The target is an IS66 family transposase from Cyanophyceae, possibly a single domain of it.

Target sequence: MTQKIIESDKLISNLLQTIEPKGIADESMRHTVEILLNLIEQLQSEVKELRAENQRLRDHSSILR

Starting binder sequence: MRIRFFYLFALLFRVDIIIDALEYIKDILKARAAEHPDPTTLLAYAALSVLYDLVTRIRDEIYRALREDDGDGDDDDDDERRRRRRRRRRRRRD

Here is the predicted structure of the unmutated complex.
């Protein structure tokens, strides 16, 4: 589970680097792709926080203190 | 808990916007590649197609988290409707 999540984050990061908006000749299209990539980076960061929070909640529920 | 529910809902809304934008851009890149099959455009289309699938899977994960939080909260509306029915019946007995 955790290893699969790390591999997905790596794949997303690699794909974001593979898409090079500067190679898109159409300026309007290039700008739109740049905004989209930035939004996906923000999404990736927020999902990482959500996954960490879910893990803490599960650990708290399972751990008897 | 209400803040977490609002956060998840807002996050899901943003993911839906990203998915729609990915579909739109993918369609434009596909049409451009049909007119001018350029390696950069084809690579961008392929990469965006994989990103679309991954983001869709993320949306499903967020949706499942939201359902787990929402499933326990629906009873409040039913309680309010039952209270209103009781008040009306008491008036009718008078």
């Amino acid at each position: 589970m955790t290893q699969k999540i790390i591999e997905s984050d790596k794949l997303i990061s690699n794909l974001l680097q593979t898409i090079e908006p500067k190679g898109i000749a159409d300026e309007s299209m290039r700008h739109t792709v740049e905004i989209l990539l930035n939004l996906i980076e923000q999404l990736q960061s927020e999902v990482k926080e959500l996954r960490a929070e879910n893990q803490r909640l599960r650990d708290h529920s399972s751990i008897l203190r | 808990m209400r803040i977490r529910f609002f956060y998840l809902f807002a996050l899901l809304f943003r993911v839906d916007i990203i998915i729609d934008a990915l579909e739109y851009i993918k369609d434009i890149l596909k049409a451009r590649a049909a007119e001018h099959p350029d390696p950069t455009t084809l690579l961008a289309y392929a990469a965006l197609s994989v990103l679309y699938d991954l983001v869709t899977r993320i949306r499903d994960e967020i949706y499942r988290a939201l359902r787990e939080d929402d499933g326990d909260g629906d009873d409040d509306d039913d309680d309010e409707r039952r209270r209103r029915r009781r008040r009306r019946r008491r008036r009718r007995r008078d």

The structures and binding effects below may be plausible, but all are computed, not measured.

## Design 1

M1N/Y7R changes the binder's first residue and an aromatic side chain in its first helix. The starting minibinder, our initial reference, cannot be placed reliably on the target, so neither has known contacts. The design ranks about level, and the reference stays. N1 finds no lasting partner, while R7 forms a salt bridge with target E53 that brings no evident gain.

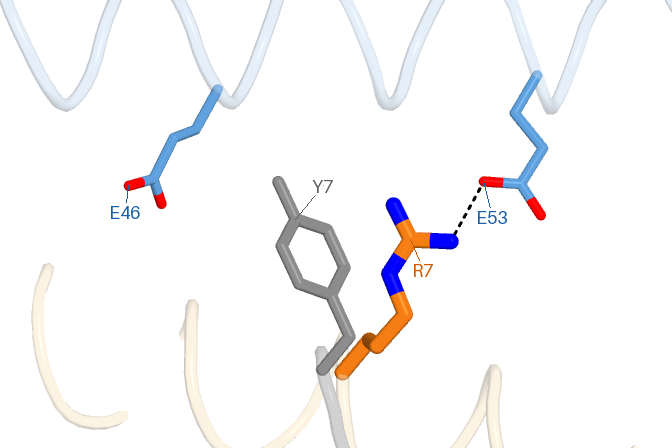
Y7R near target E46 and E53, with the old side chain in gray, the new one in orange and target residues in blue. Throughout, dashed lines are the polar contacts of just the one model drawn; only those that persist from model to model count as bonds in the text.

## Design 2

R4M/L11Y/I58S alters two positions in helix 1 and one in helix 2, again without known contacts. This combination ranks lower and is dropped. Its placement is also uncertain, so no contact explains the decline.

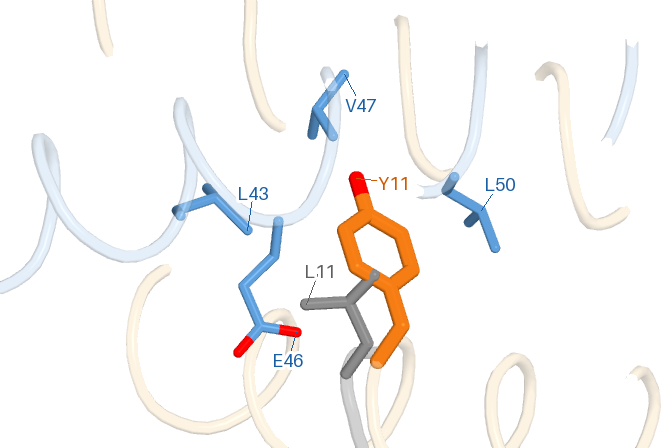
L11Y beside target L43, E46, V47 and L50.

## Design 3

Y7R/I18L pairs the arginine with an exchange of leucine for isoleucine in helix 1, where the old residues still have no assigned partners. Predicted affinity is essentially unchanged. No dependable binding arrangement emerges, and the starting sequence remains the reference.

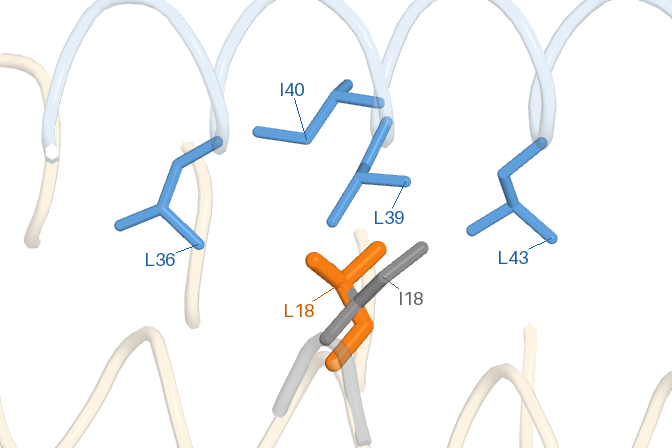
I18L with target L36, L39, I40 and L43.

## Design 4

L43Y/L54V/A65I replaces three helix 2 residues of the unplaced starting binder. The result ranks far higher and becomes the reference.

An interface can now be described. Binder Y43 rests on target I24 and hydrogen bonds to the backbone of E20, both in a loop. V54 sits against the target's hydrophobic L15, L16 and I40, and I65 lies along its R51. These well-separated contacts may settle the helix into one position, although no substitution can be credited alone.

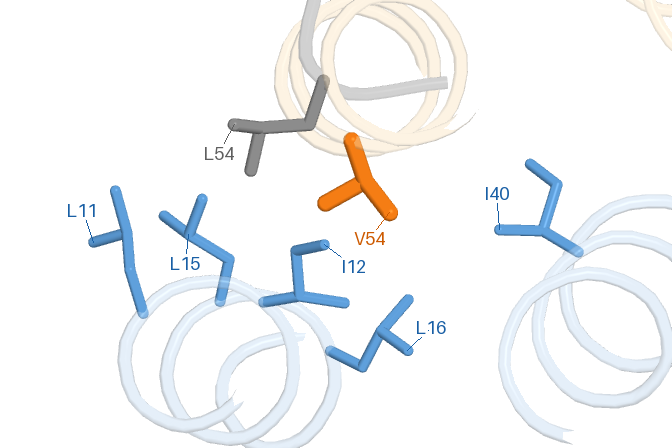
L54V among target L11, I12, L15, L16 and I40.

## Design 5

Y7F/L29F/V55P/D69T touches both helices. In the reference, Y7 hydrogen bonds to target E46 and lies against it and L50. L29 meets target M29, V55 meets target I40, and D69 has no consistent partner.

The set is expected to reduce affinity sharply and is discarded. F7, lacking the hydroxyl, loses its hold, and T69 remains unengaged. F29 adds target I24, and P55 still reaches I40. Proline cannot donate a backbone hydrogen bond, however, so it may distort helix 2; binder L51 does lose contact with target L36.

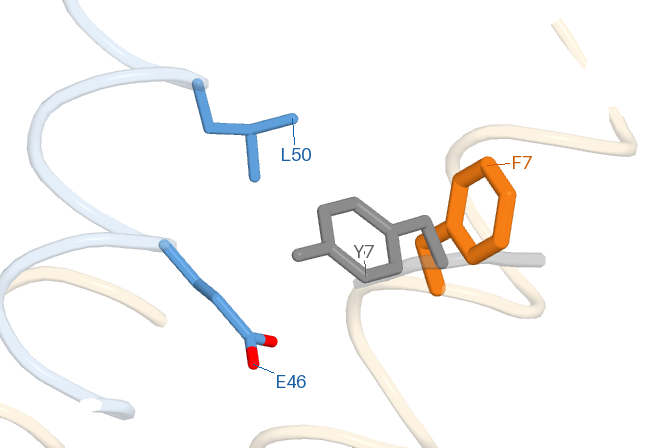
Y7F next to target E46 and L50.

## Design 6

R4N/Y43M/L48I/L51V removes R4's hydrogen bond donor to target N54 and the tyrosine bound to the target loop. It also replaces L48, which touches target V33, and L51, which nestles among target I19, L36, L37 and I40.

The design ranks below the reference and is set aside. N4 and I48 only graze the target, M43 touches G23 without the backbone bond, and V51 retains just L36 and I40. Weaker loop binding and a less well filled hydrophobic patch could both contribute.

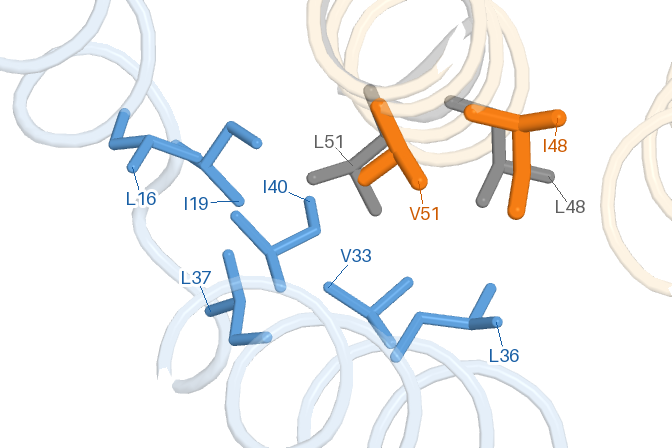
L51V and L48I facing target I19, V33, L36, L37 and I40.

## Design 7

In L29V/A44K/L51I/E68D, the first two substitutions affect residues touching target M29, and the third affects the leucine in the hydrophobic patch. E68 has a hydrogen bond to target N54 and a salt bridge with R58.

A large reduction in affinity is expected, so the reference stands. The binder can no longer be positioned with confidence. Lysine beside a nonpolar residue, or branching near the backbone at 51, might disturb the fit, but there are no contacts to test either idea.

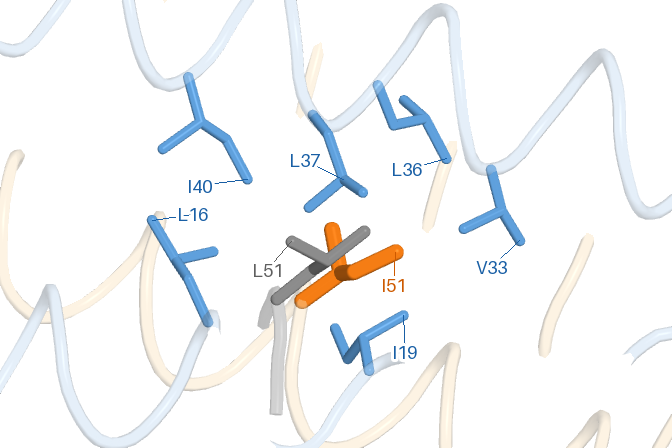
L51I with target L16, I19, V33, L36, L37 and I40.

## Design 8

Y7R/L51M replaces the tyrosine bonded to target E46 and the leucine contacting target I19, L36, L37 and I40. The ranking hardly moves, and neither substitution is kept here.

R7 lies on target L50 and forms a salt bridge with E53. M51 keeps I19 and I40 and reaches V33, while a few contacts elsewhere disappear. The pair seems to trade one set of interactions for a comparable one.

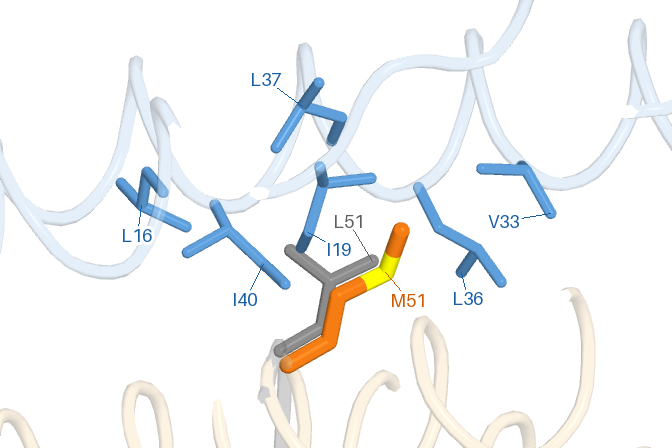
L51M amid target I19, V33, L36, L37 and I40.

## Design 9

R14F/Y43S concerns R14, which touches target L43 and pairs with E46, and Y43, which engages target E20 and I24. These substitutions are expected to reduce affinity and are not adopted.

F14 preserves the nonpolar contact but cannot form a salt bridge. S43 only brushes I24: serine has a hydroxyl, but apparently lacks the reach to bond to the loop as tyrosine does. Either loss could account for the result.

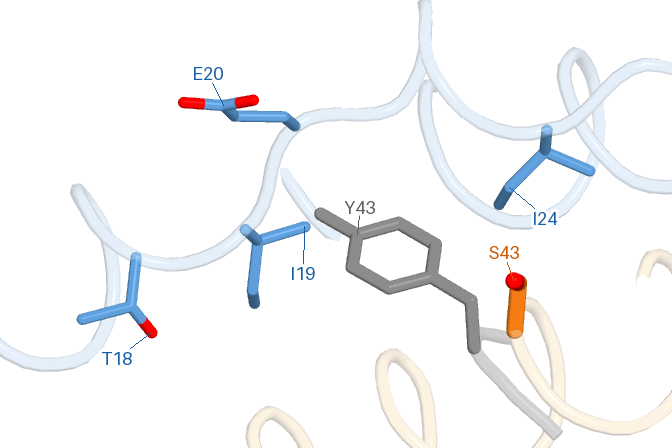
Y43S beside target T18, I19, E20 and I24.

## Design 10

L22I/A44L/D53F/E68Q starts from L22 on target L36, A44 on M29, D53 just reaching L15, and E68 bound to N54 and R58. It ranks lower, leaving design 4 as the reference.

I22 keeps its partner, L44 adds target I24, and F53 settles on L15. Q68 hydrogen bonds to N54 and R58 but gives up the salt bridge. Meanwhile binder L48, V54 and R57 each lose a contact, suggesting that added bulk may shift the helix at a cost elsewhere.

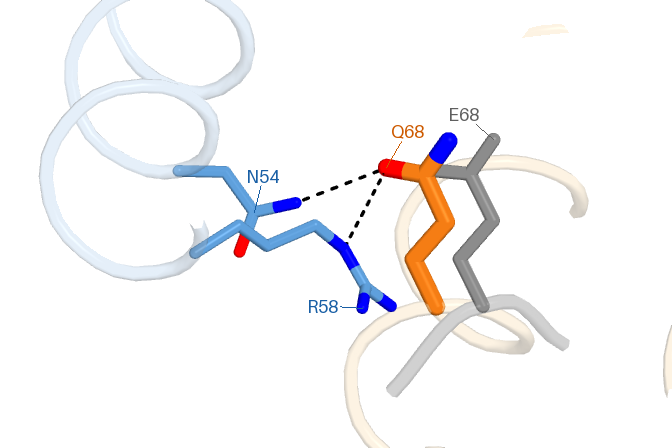
E68Q near target N54 and R58.

## Design 11

T40A/I58V/I65V shortens three helix 2 side chains: T40 against target I24, I58 against L43 and Q44, and I65 against R51. Affinity is expected to fall, and the design is dropped.

All three replacements make only glancing contact. Even a conservative change from isoleucine to valine removes a carbon, and the combined trimming probably leaves the surfaces less closely fitted.

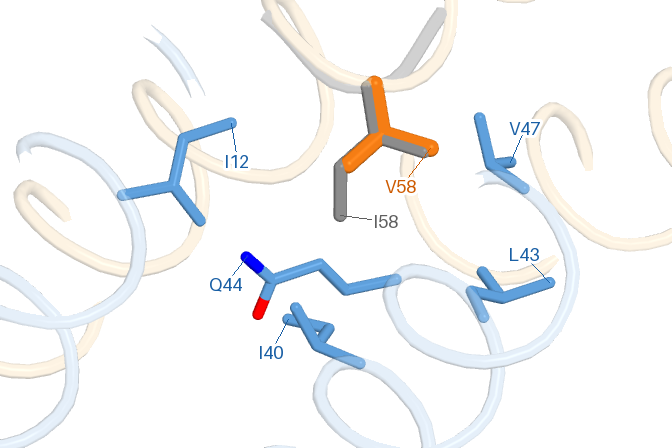
I58V with target I12, I40, L43, Q44 and V47.

## Design 12

L51M/E61Q combines methionine at the hydrophobic patch with a change to E61, which hydrogen bonds to target S8 and forms a salt bridge with target R51. The pair is expected to enhance affinity, and both substitutions enter the reference.

M51 contacts target I19, V33, L36 and I40. Q61 hydrogen bonds to target S8, D9 and R51. An amide can both donate and accept hydrogen bonds, so it may suit this mixed-charge site better than a carboxylate near D9. Since L51M gave no gain alongside Y7R, E61Q is the likelier contributor, though it is never tested alone.

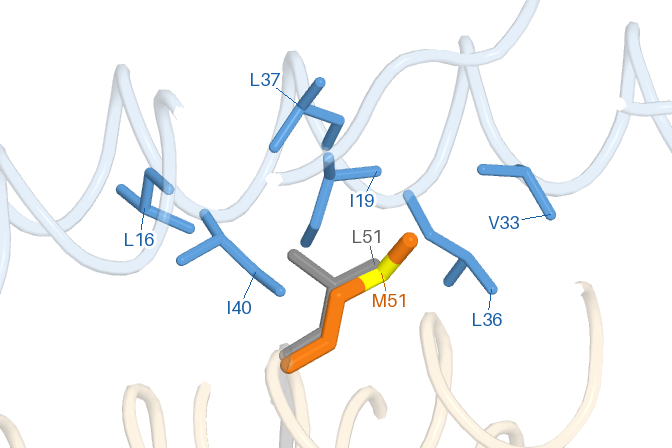
L51M against target I19, V33, L36 and I40.

## Design 13

R4L/Y7R/T40D/E68Q acts at both ends of the interface. R4 and Y7 lie on target L50 and hydrogen bond to N54 and E46, respectively. T40 rests on target I24 and A25, while E68 now makes only marginal contact.

This design ranks higher and takes over as the reference. D40 keeps the loop contacts and adds hydrogen bonds to the backbone of target A25 and D26, plausibly because its carboxylate suits exposed backbone NH groups. L4 and R7 both lie on L50, and Q68 remains peripheral. Binder L11 gains target V47 and L50, and Y43 gains a bond to the T18 backbone. Better loop binding is an attractive explanation, but the four effects cannot be separated.

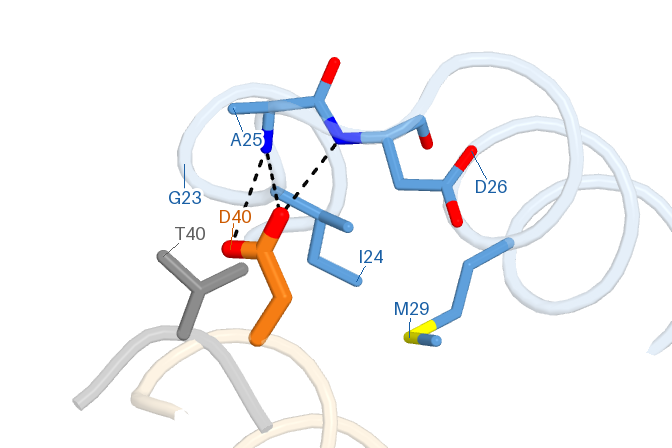
T40D at target G23, I24, A25, D26 and M29.

## Design 14

R14F/D40I/Q68W/D69N replaces the arginine paired with target E46, the aspartate bonded to the target loop, and two residues that skim N54 and R58. It ranks much lower and is rejected.

F14 has no persistent contact, and I40 touches target A25 without hydrogen bonding. W68 engages target Q55 and R58, and N69 bonds to N54. These peripheral gains apparently cannot repay the lost salt bridge and loop bonds.

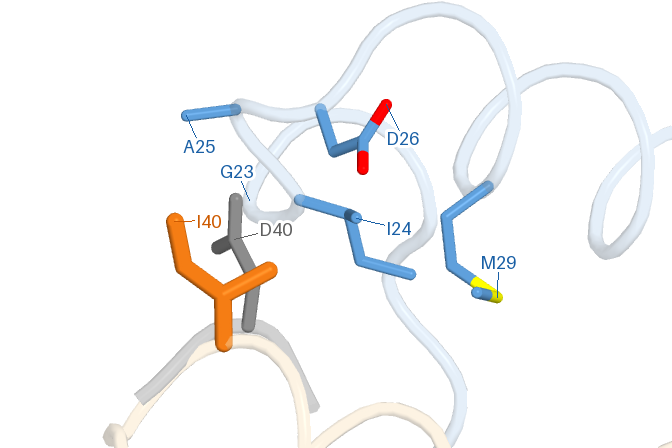
D40I alongside target I24, A25 and D26.

## Design 15

M51A/V54P changes the middle of helix 2, where M51 contacts target I19, V33, L36, L37 and I40, and V54 contacts I12, L15 and L16. The pair is expected to reduce affinity greatly, and the reference holds.

A51 scarcely reaches I19 and I40, probably leaving the patch unfilled. P54 retains valine's partners but may strain the helix. As in design 5, a proline can keep its local contacts within a design that fares poorly.

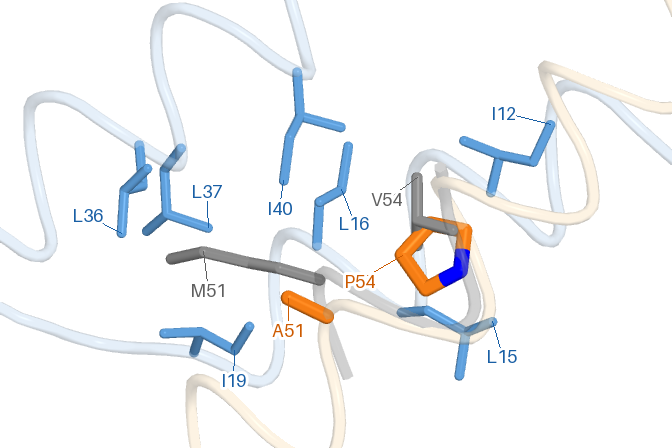
V54P and M51A opposite target I12, L15, L16, I19, L36, L37 and I40.

## Design 16

D40K/Y43K/I58Y exchanges both residues bonded to the target loop for lysine, and enlarges I58, which touches target L43 and Q44. The design falls far down the ranking and is not retained.

K40 touches only target A25, K43 grazes G23, and their backbone hydrogen bonds are gone. Y58 adds target I12 and V47 and a bond to Q44, although binder Q61 loses its bond to D9. Releasing the loop probably outweighs the gains, but the tyrosine may carry a cost too.

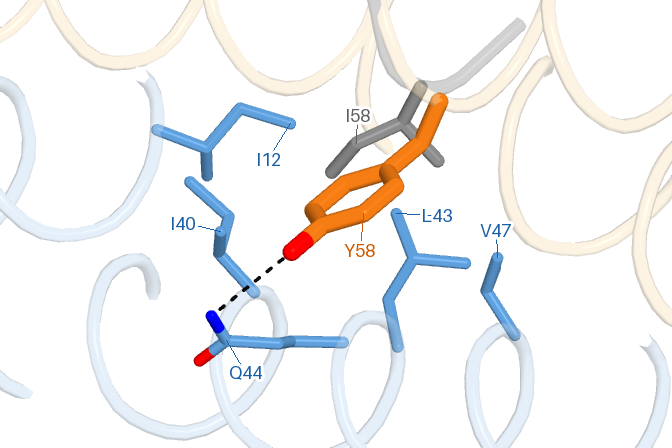
I58Y among target I12, I40, L43, Q44 and V47.

## Design 17

L11R/L22R/D69S alters L11, which lies against target E46, V47 and L50, and L22, which meets L36. D69 is only loosely in contact. Lower affinity is expected, so the reference is unchanged.

R11 forms a salt bridge with target E46 and touches L43, but leaves V47 and L50. R22 makes little contact with L36, and S69 stays marginal. The new charge pair seems a poor exchange for hydrophobic packing.

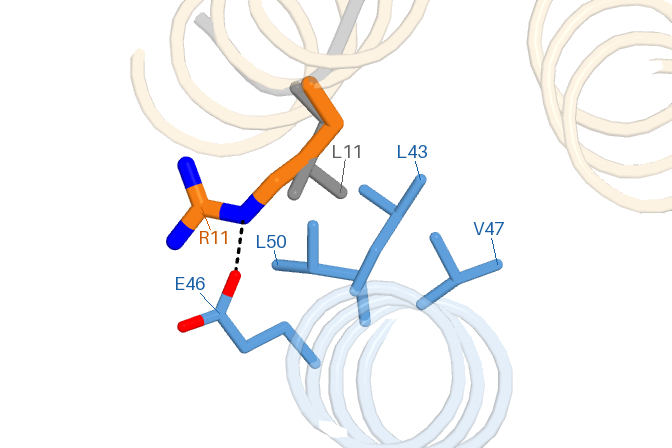
L11R near target L43, E46, V47 and L50.

## What the predictions favor

Design 13 is the best overall. It carries R4L/Y7R/T40D/L43Y/L51M/L54V/E61Q/A65I/E68Q, ranks far above the start, and has a confidently predicted interface.

Final binder sequence: MRILFFRLFALLFRVDIIIDALEYIKDILKARAAEHPDPDTLYAYAALSVMYDVVTRIRDQIYRILRQDDGDGDDDDDDERRRRRRRRRRRRRD

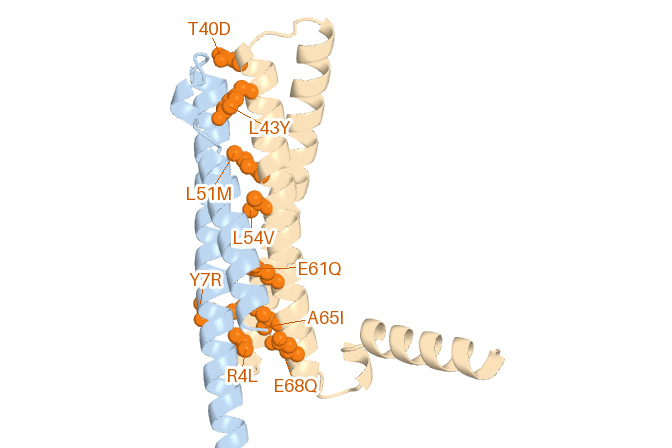
The final complex, with the target in pale blue, the binder in pale orange and side chains that differ from the start as orange spheres.

The predictions favor a nonpolar face on two intact helices. On binder helix 2, methionine or leucine at 51 fills the patch around target I19, L36 and I40, valine at 54 meets L15 and L16, and isoleucines at 58 and 65 cover L43 and R51. On helix 1, leucines at 11 and 22 cover target V47, L50 and L36.

Around this core, the favored polar groups have specific partners: binder D40 and Y43 hold the backbone of the target loop, Q61 bonds to target S8, D9 and R51, and R14 pairs with target E46. Because substitutions come in groups, each preference is an inference. The patterns to avoid are proline within helix 2, shortened core side chains, charges in place of packing leucines, and giving up the loop's hydrogen bonds for extra contacts elsewhere.